Interviewer: What is the target?

Designer: A CoxG family protein from Bradyrhizobium, possibly just one domain of it. Every structure and binding effect we discuss is a computed prediction, not a measurement.

Interviewer: The target sequence is: MDLTGSYTIPAKQSAVWAALNDSNILRECIPGCETLSMLSETEFAATILAKIGPLKARFTGRVELSEIDPNNGYRIQGEGSGGVAGFAKGGARVHLRDAGDSTVLTYEIEAQIGGKLAQLGSRLIVGVVKNMAEKFFTTLVSKVSQSPCCG

The starting binder, a 65-residue minibinder, is: GVTREEFRRIFRRFYRASVRSGNKEAREIAENMAENLDEYWKKLDEEDKEAIYRFMKSIAEELEQ

Computed backbone of the complex, before any changes:
Amino acid sequence: MDLTGSYTIPAKQSAVWAALNDSNILRECIPGCETLSMLSETEFAATILAKIGPLKARFTGRVELSEIDPNNGYRIQGEGSGGVAGFAKGGARVHLRDAGDSTVLTYEIEAQIGGKLAQLGSRLIVGVVKNMAEKFFTTLVSKVSQSPCCG
Amino acid sequence: GVTREEFRRIFRRFYRASVRSGNKEAREIAENMAENLDEYWKKLDEEDKEAIYRFMKSIAEELEQ
């Protein structure tokens, strides 16, 4: 499934970029994030408890950053295992553009859910991914819009 | 469609299988769902009820192997 979107963030591009690379902010932005650890400058390990309707499934996996253009964007690729329930694979491209006193963030997400979780159907799965993306970016906007003095 | 009693029965089978197999991921799913099973039943539409029924049945069958 593919999901795209954009946000106009009332912050400088460097502040948005810094937030996108701050593991403490990212942990707060990812719904259900239980752990987020840097394995290297470009690789993270994460455990996320995802809510899928009445189900909560814990995914453990790795995410790698590539095509890093400082202040301007990067590509994210990753996969996670939910054990007997299944797995998730996907990627995203994030791009930032200077808009004067604000920054335009655009994203493109590709995700695949496999195993027994795929039996839940595309409608439910797309809804979960969309909700997680919306929560991530609205939280990011909130953090960046308030960060000049307190972080 | 799936009746409430069929849904509860497959959930109990799923839960039992998760415990007997020692599968932590399945047990966590079952335990989290058990807290509000009847409330979720009321909120789900028929397609979601059927999808979740099949999901639980499929996992239970695998764990019972």

Where do they meet?

Designer: The target's site includes a loop and strand from Pro54 to Arg58, a stretch from Gly82 to Ala85, and a helical region bearing Lys116, Gln119, Leu120, Arg123 and Leu124. The binder faces it mainly with its second and third helices.

Interviewer: The first step edits the binder with p.Ala51Gly and p.Glu62Ala. Ala51 rests on target Leu120, and Glu62 forms a salt bridge with target Lys116. What is the expected effect?

Designer: They are expected to enhance binding, so this becomes the best design so far. Gly51 only grazes target Gln119 and Leu120, and Ala62 loses the salt bridge. Elsewhere, some contacts fade while binder Met33 meets target Pro54 and binder Tyr40 hydrogen-bonds to the backbone of target Gly53. The binder may settle better against that loop, though neither edit can be credited alone.

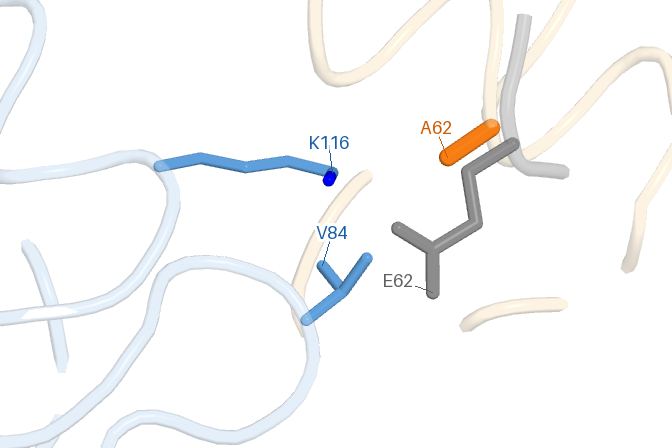
The p.Glu62Ala edit near target Val84 and Lys116, with the old side chain gray, the new one orange and target residues blue. Here and below, any dashes link polar atoms that lie close in one sampled model; a bond that most other predictions lack is treated as absent in the text.

Interviewer: Next is p.Ile59Trp. Binder Ile59 lies against target Val84 and Lys116. Would that compromise the hold?

Designer: Yes, the predicted hold is far weaker. Tryptophan keeps both contacts and reaches target Ala85, but binder Phe55 loses Ala85 and binder Ser58 loses Lys116. The large ring probably crowds its neighbors.

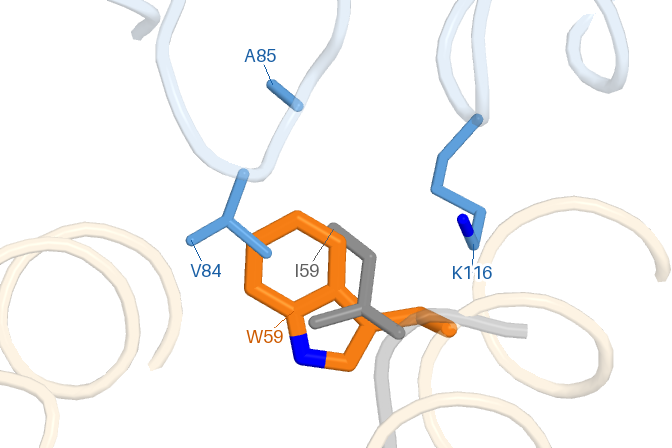
The p.Ile59Trp edit with target Val84, Ala85 and Lys116.

Interviewer: Now p.Phe55Tyr with p.Leu63Ala. Binder Phe55 touches target Leu55, Ala85, Lys116, Leu117 and Leu120, while binder Leu63 brushes target Val84. Better, worse or a tie?

Designer: Far worse, by prediction. Tyr55 loses Ala85, Ala63 has no lasting contact, and binder Ile59 leaves Val84. A hydroxyl in greasy surroundings could be costly, as could shortening the leucine.

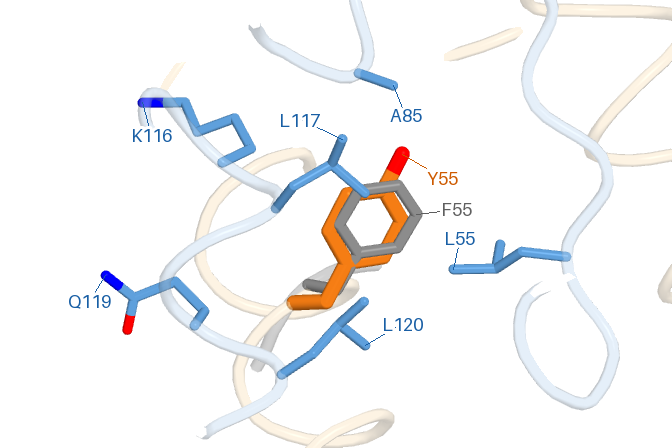
The p.Phe55Tyr edit with target Leu55, Ala85, Lys116, Leu117 and Leu120.

Interviewer: What should we expect from p.Glu47Ser with p.Ile52Gln? Binder Glu47 skims target Arg123, and binder Ile52 sits against target Pro54, Leu120 and Leu124.

Designer: Greatly diminished binding is expected, and the binder can't be placed reliably. I suspect the polar glutamine suits those three nonpolar partners poorly, but the serine may contribute.

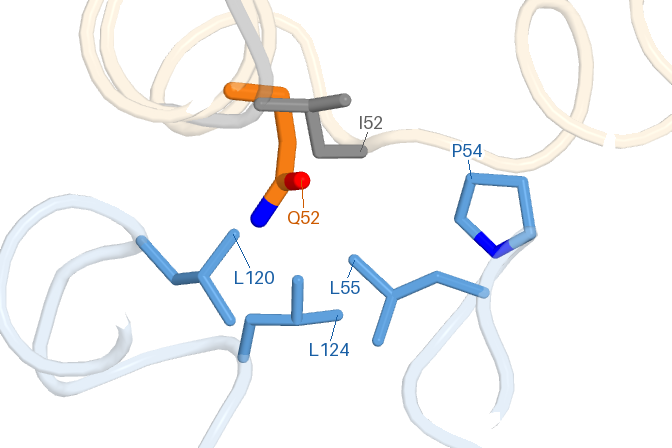
The p.Ile52Gln edit, overlaid on the earlier pose, with target Pro54, Leu55, Leu120 and Leu124.

Interviewer: Binder Glu25 lightly touches target Gly83 and Val84. Would p.Glu25Ile loosen the hold?

Designer: Unlikely; the modelled hold stays about the same, and the edit isn't kept. Isoleucine leans on target Gly82, but that seems to add little.

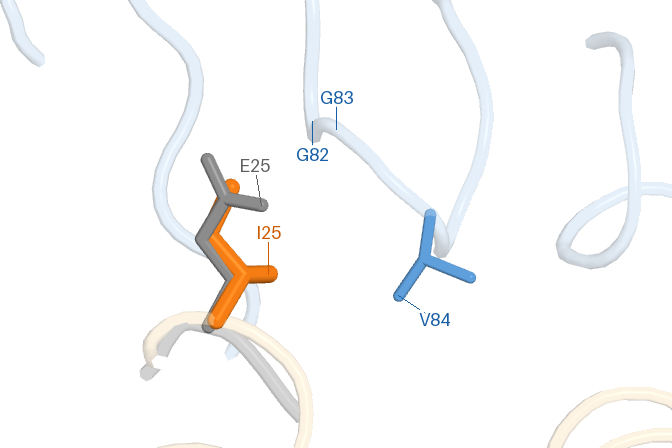
The p.Glu25Ile edit with target Gly82, Gly83 and Val84.

Interviewer: How would you label p.Met33Leu? Binder Met33 lies on target Pro54 and Leu55.

Designer: Predicted better, and it becomes the best design so far. Leucine keeps both partners. Binder Asn36 now touches Pro54 and hydrogen-bonds to its backbone, while binder Tyr40 gives up its bond to target Gly53. Leucine is less flexible than methionine and may fit this hydrophobic patch more snugly.

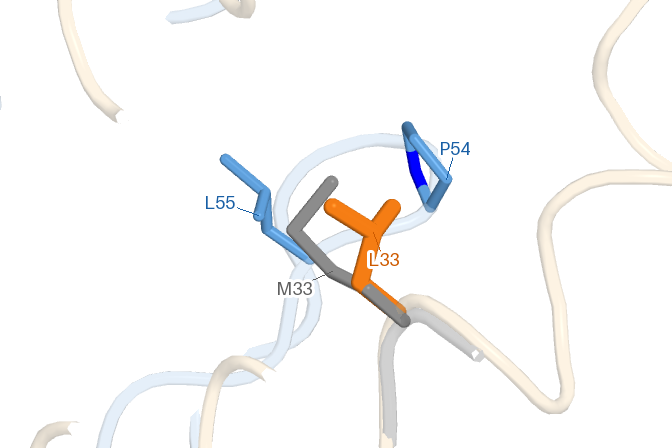
The p.Met33Leu edit with target Pro54 and Leu55.

Interviewer: Binder Ala26 makes only glancing contact with target Val84. What is p.Ala26Gly expected to do?

Designer: Diminish binding greatly. Glycine makes no stable contact, and the binder shifts position. So faint a contact hardly explains that; glycine may instead destabilize the second helix.

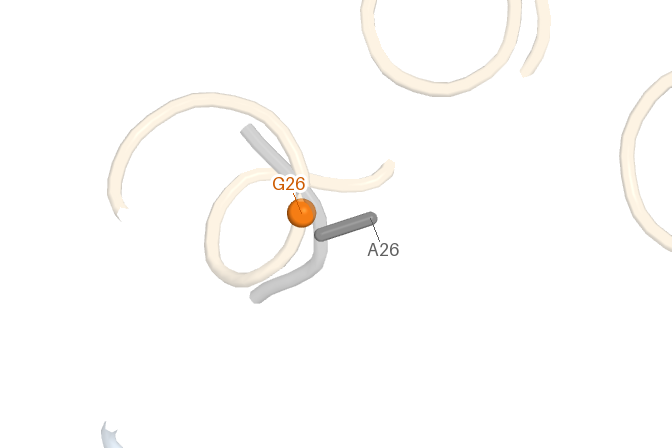
The p.Ala26Gly edit, with the old binder overlaid on the new pose and no target residue near enough to draw.

Interviewer: Binder Leu44, in a loop, rests on target Pro54. Would p.Leu44Phe weaken the grip?

Designer: Yes, the predicted grip is weaker. Phenylalanine still touches Pro54, but binder Asn36 loses both its contact and its hydrogen bond there. The ring may be too bulky for the space around the proline.

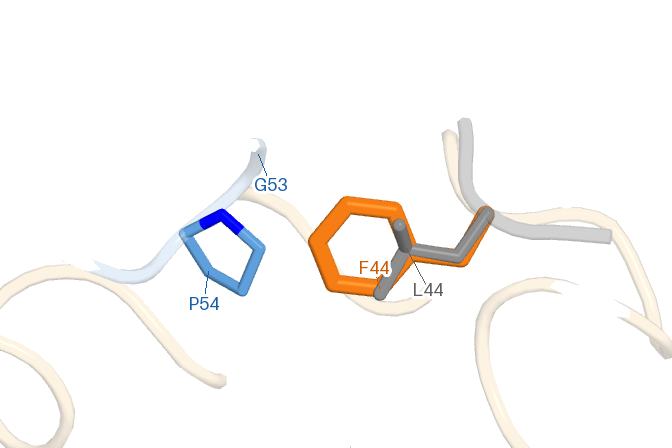
The p.Leu44Phe edit with target Gly53 and Pro54.

Interviewer: This step combines p.Asn23Asp, p.Phe55Ala and p.Ser58Ala. Binder Asn23 grazes target Val84, Phe55 has its broad contact around target Leu120, and Ser58 touches target Lys116 and hydrogen-bonds to Gln119. Your verdict?

Designer: Worse, as computed. Asp23 still grazes Val84, Ala55 retains only Leu120, and Ala58 keeps Lys116 without the hydrogen bond. Some contacts form elsewhere, but binder Leu33 leaves target Leu55 and binder Ile59 leaves Val84. Lost packing may matter, though I can't assign it to one edit.

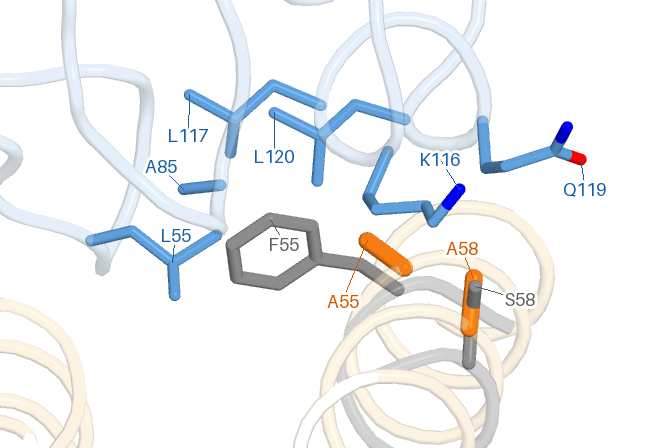
The p.Phe55Ala and p.Ser58Ala edits with target Leu55, Ala85, Lys116, Gln119 and Leu120.

Interviewer: Consider p.Leu33Val, p.Asp48Ser and p.Phe55Leu. Binder Leu33 covers target Pro54 and Leu55, Asp48 touches target Leu124, and Phe55 is as before. The expected effect?

Designer: Much weaker predicted binding. Val33 trades packing against Pro54 for a backbone hydrogen bond, Ser48 still touches Leu124, and the new leucine misses target Leu55 and Ala85. Shrinking all three together may leave the interface loose.

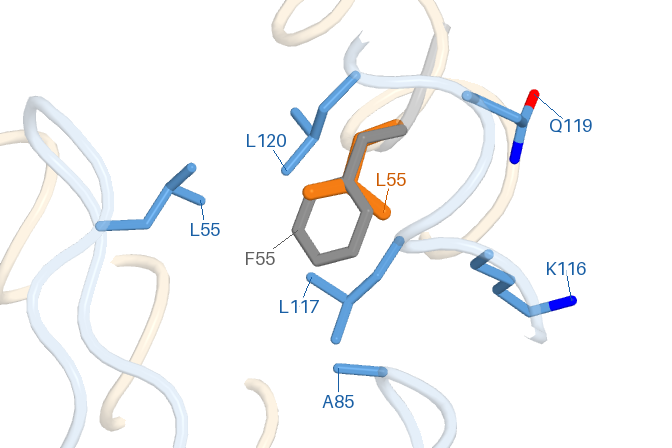
The p.Phe55Leu edit with target Leu55, Ala85, Lys116, Leu117 and Leu120.

Interviewer: Would p.Ile59Gln compromise the hold? Binder Ile59 still meets target Val84 and Lys116.

Designer: Very likely, and severely: no trustworthy arrangement emerges. Tryptophan also fared poorly here, so the position seems to need a side chain that is both nonpolar and moderate in size.

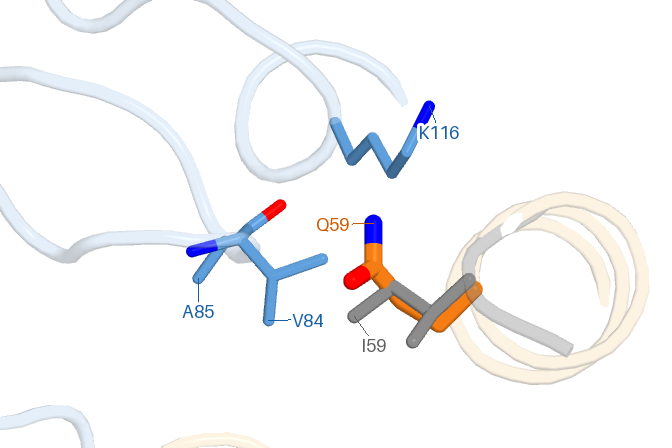
The p.Ile59Gln edit, overlaid on the earlier pose, with target Val84, Ala85 and Lys116.

Interviewer: How do you rate p.Arg54Trp with p.Phe55Asp? Binder Arg54 hydrogen-bonds to the backbone of target Gln119, and Phe55 lies among target Leu55, Leu117 and Leu120.

Designer: Predicted far worse, with no dependable placement. Burying a charge among leucines is probably expensive, and replacing the arginine may cost its hydrogen bond too.

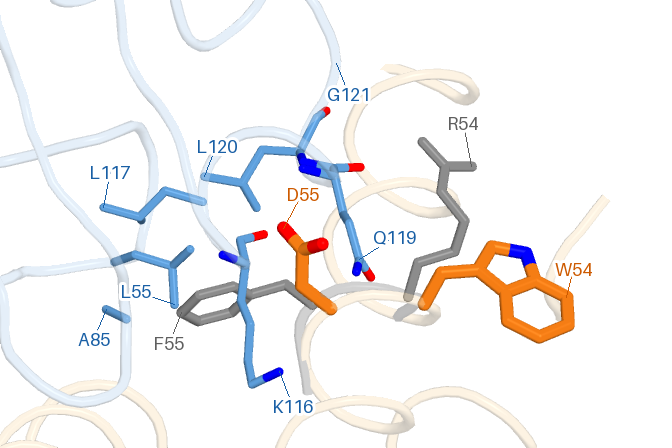
The p.Phe55Asp and p.Arg54Trp edits, overlaid on the earlier pose, with target Leu55, Leu117, Gln119 and Leu120.

Interviewer: What about p.Ser58Ala alone? Binder Ser58 touches target Lys116 and hydrogen-bonds to Gln119.

Designer: It is expected to have essentially no effect, so serine stays. Alanine keeps the Lys116 contact, and the hydrogen bond appears dispensable. That points to the other two edits in the earlier step that included this one.

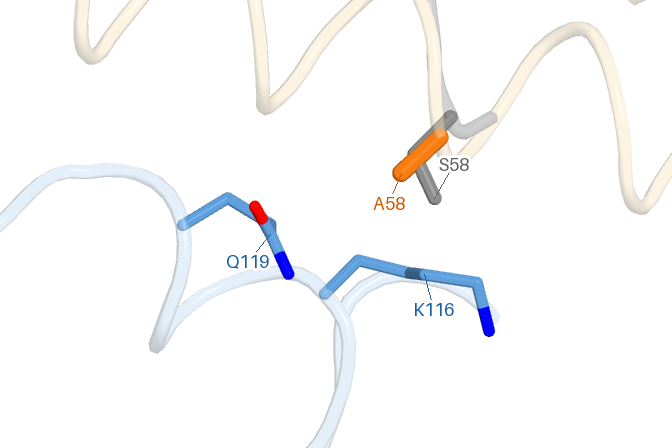
The p.Ser58Ala edit with target Lys116 and Gln119.

Interviewer: Next come p.Leu33Tyr, p.Asn36Gly and p.Arg54Tyr. Binder Leu33 and Asn36 both contact target Pro54, with Asn36 bonded to its backbone, and Arg54 bonds to the backbone of target Gln119. Does the hold suffer?

Designer: Badly, in the prediction, and the binder's position becomes uncertain. Tyrosine could crowd the proline, glycine could weaken the helix, and both hydrogen bonds are at risk. These causes can't be separated.

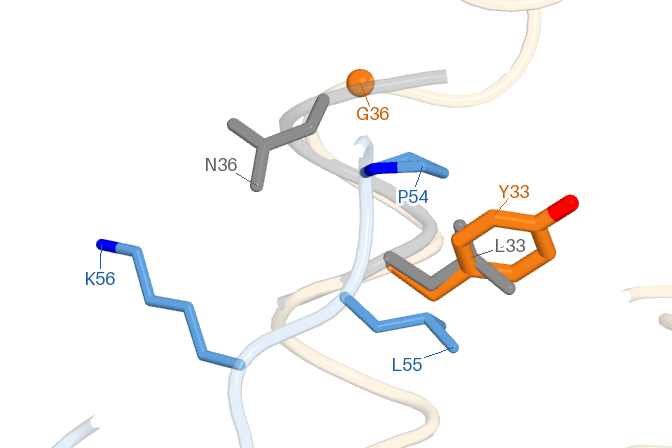
The p.Leu33Tyr and p.Asn36Gly edits with target Pro54, Leu55 and Lys56.

Interviewer: Take p.Glu28Ile, p.Ile29Val and p.Gly51Asp. Binder Glu28 forms a salt bridge with target Arg58, Ile29 brushes target Leu55, Lys56 and Ala85, and Gly51 skims target Gln119 and Leu120. Better, worse or tied?

Designer: Computed to be far worse, without a credible binding mode. Isoleucine can't form the salt bridge, and aspartate would put a charge beside Leu120. Either might be responsible, and the valine isn't cleared.

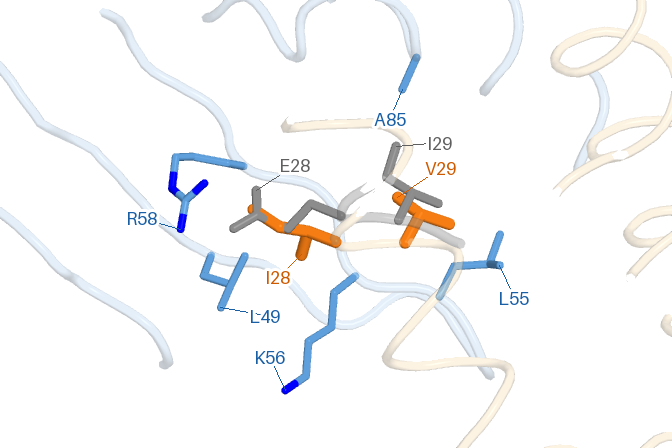
The p.Ile29Val and p.Glu28Ile edits with target Leu55, Lys56, Arg58 and Ala85.

Interviewer: Now p.Asp45Thr, p.Ile52Val and p.Phe55Ala. Binder Asp45 forms a salt bridge with target Arg123, Ile52 touches target Pro54, Leu120 and Leu124, and Phe55 spans target Leu55, Ala85, Lys116, Leu117 and Leu120. What is expected?

Designer: Enhanced binding is predicted, making this the best design so far. Thr45 only brushes Arg123, Val52 loses Leu124, and Ala55 keeps just Leu120. Binder Asn36 also leaves Pro54. However, binder Ile29 gains target Leu55 and Ala57, and binder Ile59 gains Ala85. Smaller side chains may let the helices seat differently. Since p.Phe55Ala also appeared in a losing combination, the credit belongs to the set.

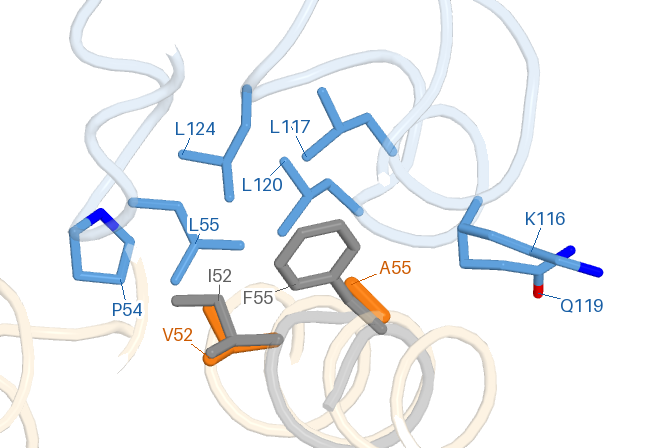
The p.Phe55Ala and p.Ile52Val edits with target Pro54, Leu55, Lys116, Leu120 and Leu124.

Interviewer: Would p.Glu25Gln, p.Asp48Asn and p.Ile59Phe compromise that hold? Binder Glu25 grazes target Gly82 and Gly83, Asp48 touches target Leu124 and forms a salt bridge with Arg123, and Ile59 meets target Ala85 and Lys116.

Designer: Yes, the predicted hold is far weaker, with no reliable docking. Asparagine removes the charge paired with Arg123, and phenylalanine may crowd position 59 as tryptophan seemed to.

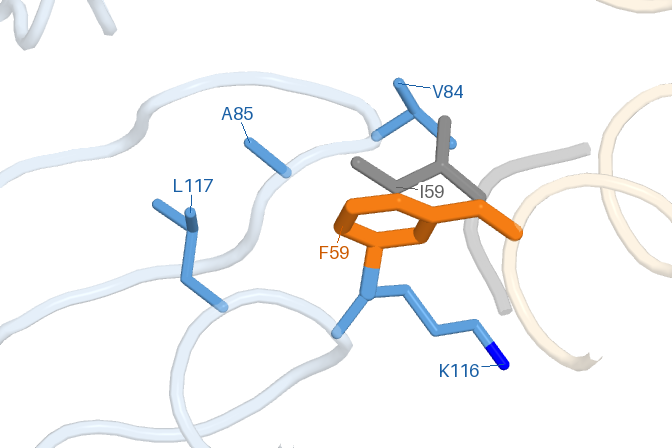
The p.Ile59Phe edit with target Val84, Ala85, Lys116 and Leu117.

Interviewer: How would you label p.Ile10Gln, p.Glu25Gln and p.Ser58Ala? Binder Ile10, in the first helix, has no lasting target contact, Glu25 skims target Gly82 and Gly83, and Ser58 touches target Lys116.

Designer: A predicted tie, so none is kept. Gln10 stays clear of the target, Gln25 hydrogen-bonds to the backbone of target Arg58, and Ala58 keeps Lys116. Glutamine seems tolerated at 25, which casts suspicion on the previous step's other edits.

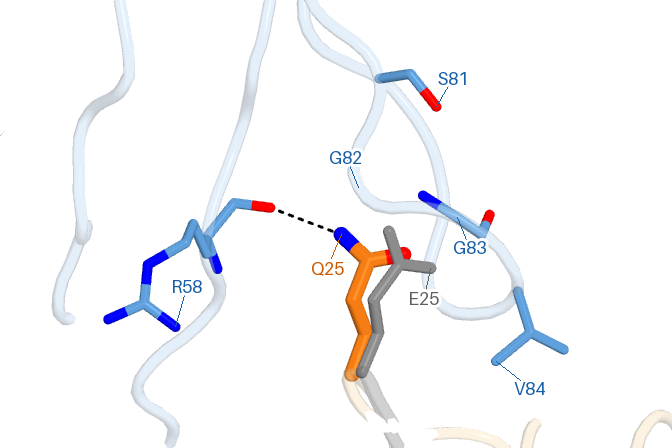
The p.Glu25Gln edit with target Arg58, Gly82, Gly83 and Val84.

Interviewer: And what is expected of p.Ser58Ala alone in this design, where binder Ser58 rests on target Lys116?

Designer: No real effect on predicted binding, and serine stays. Alanine makes the same contact, so the hydroxyl apparently contributes little.

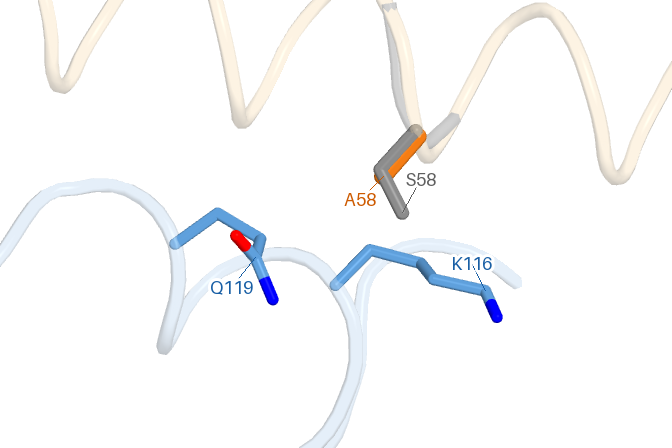
The p.Ser58Ala edit with target Lys116 and Gln119.

Interviewer: Which design comes out best overall?

Designer: The one carrying p.Met33Leu, p.Asp45Thr, p.Ala51Gly, p.Ile52Val, p.Phe55Ala and p.Glu62Ala. It is predicted to bind far better than the start, with a confidently modelled interface.

Its sequence is: GVTREEFRRIFRRFYRASVRSGNKEAREIAENLAENLDEYWKKLTEEDKEGVYRAMKSIAEALEQ

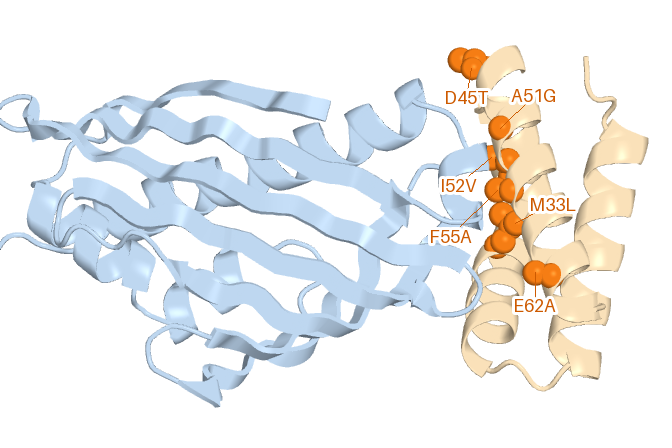
The final complex, with the target pale blue, the binder pale orange and side chains that differ from the start as orange spheres.

Interviewer: So what does this target want from a binder?

Designer: The predictions favor compact nonpolar side chains. Binder Ile29, Leu33, Leu44 and Val52, along with Tyr40, cover the target around Pro54 and Leu55. Binder Val52 and Ala55 meet target Leu120, Ile59 meets Ala85 and Lys116, and Leu63 meets Val84. Leucine at 33 and 44, isoleucine at 59 and alanine at 26 are each supported by single edits. The small residues at 51, 52 and 55 are supported only in combination.

Around that core, binder Glu28 and Asp48 pair with target Arg58 and Arg123, and binder Arg54 bonds to the backbone of target Gln119. These look worth keeping, though none was edited alone, while binder positions 25 and 58 tolerate some change. The predictions disfavor large rings at binder positions 44 and 59, glutamine at 59, glycine at 26 and, less certainly, polar or charged side chains at 51, 52 and 55.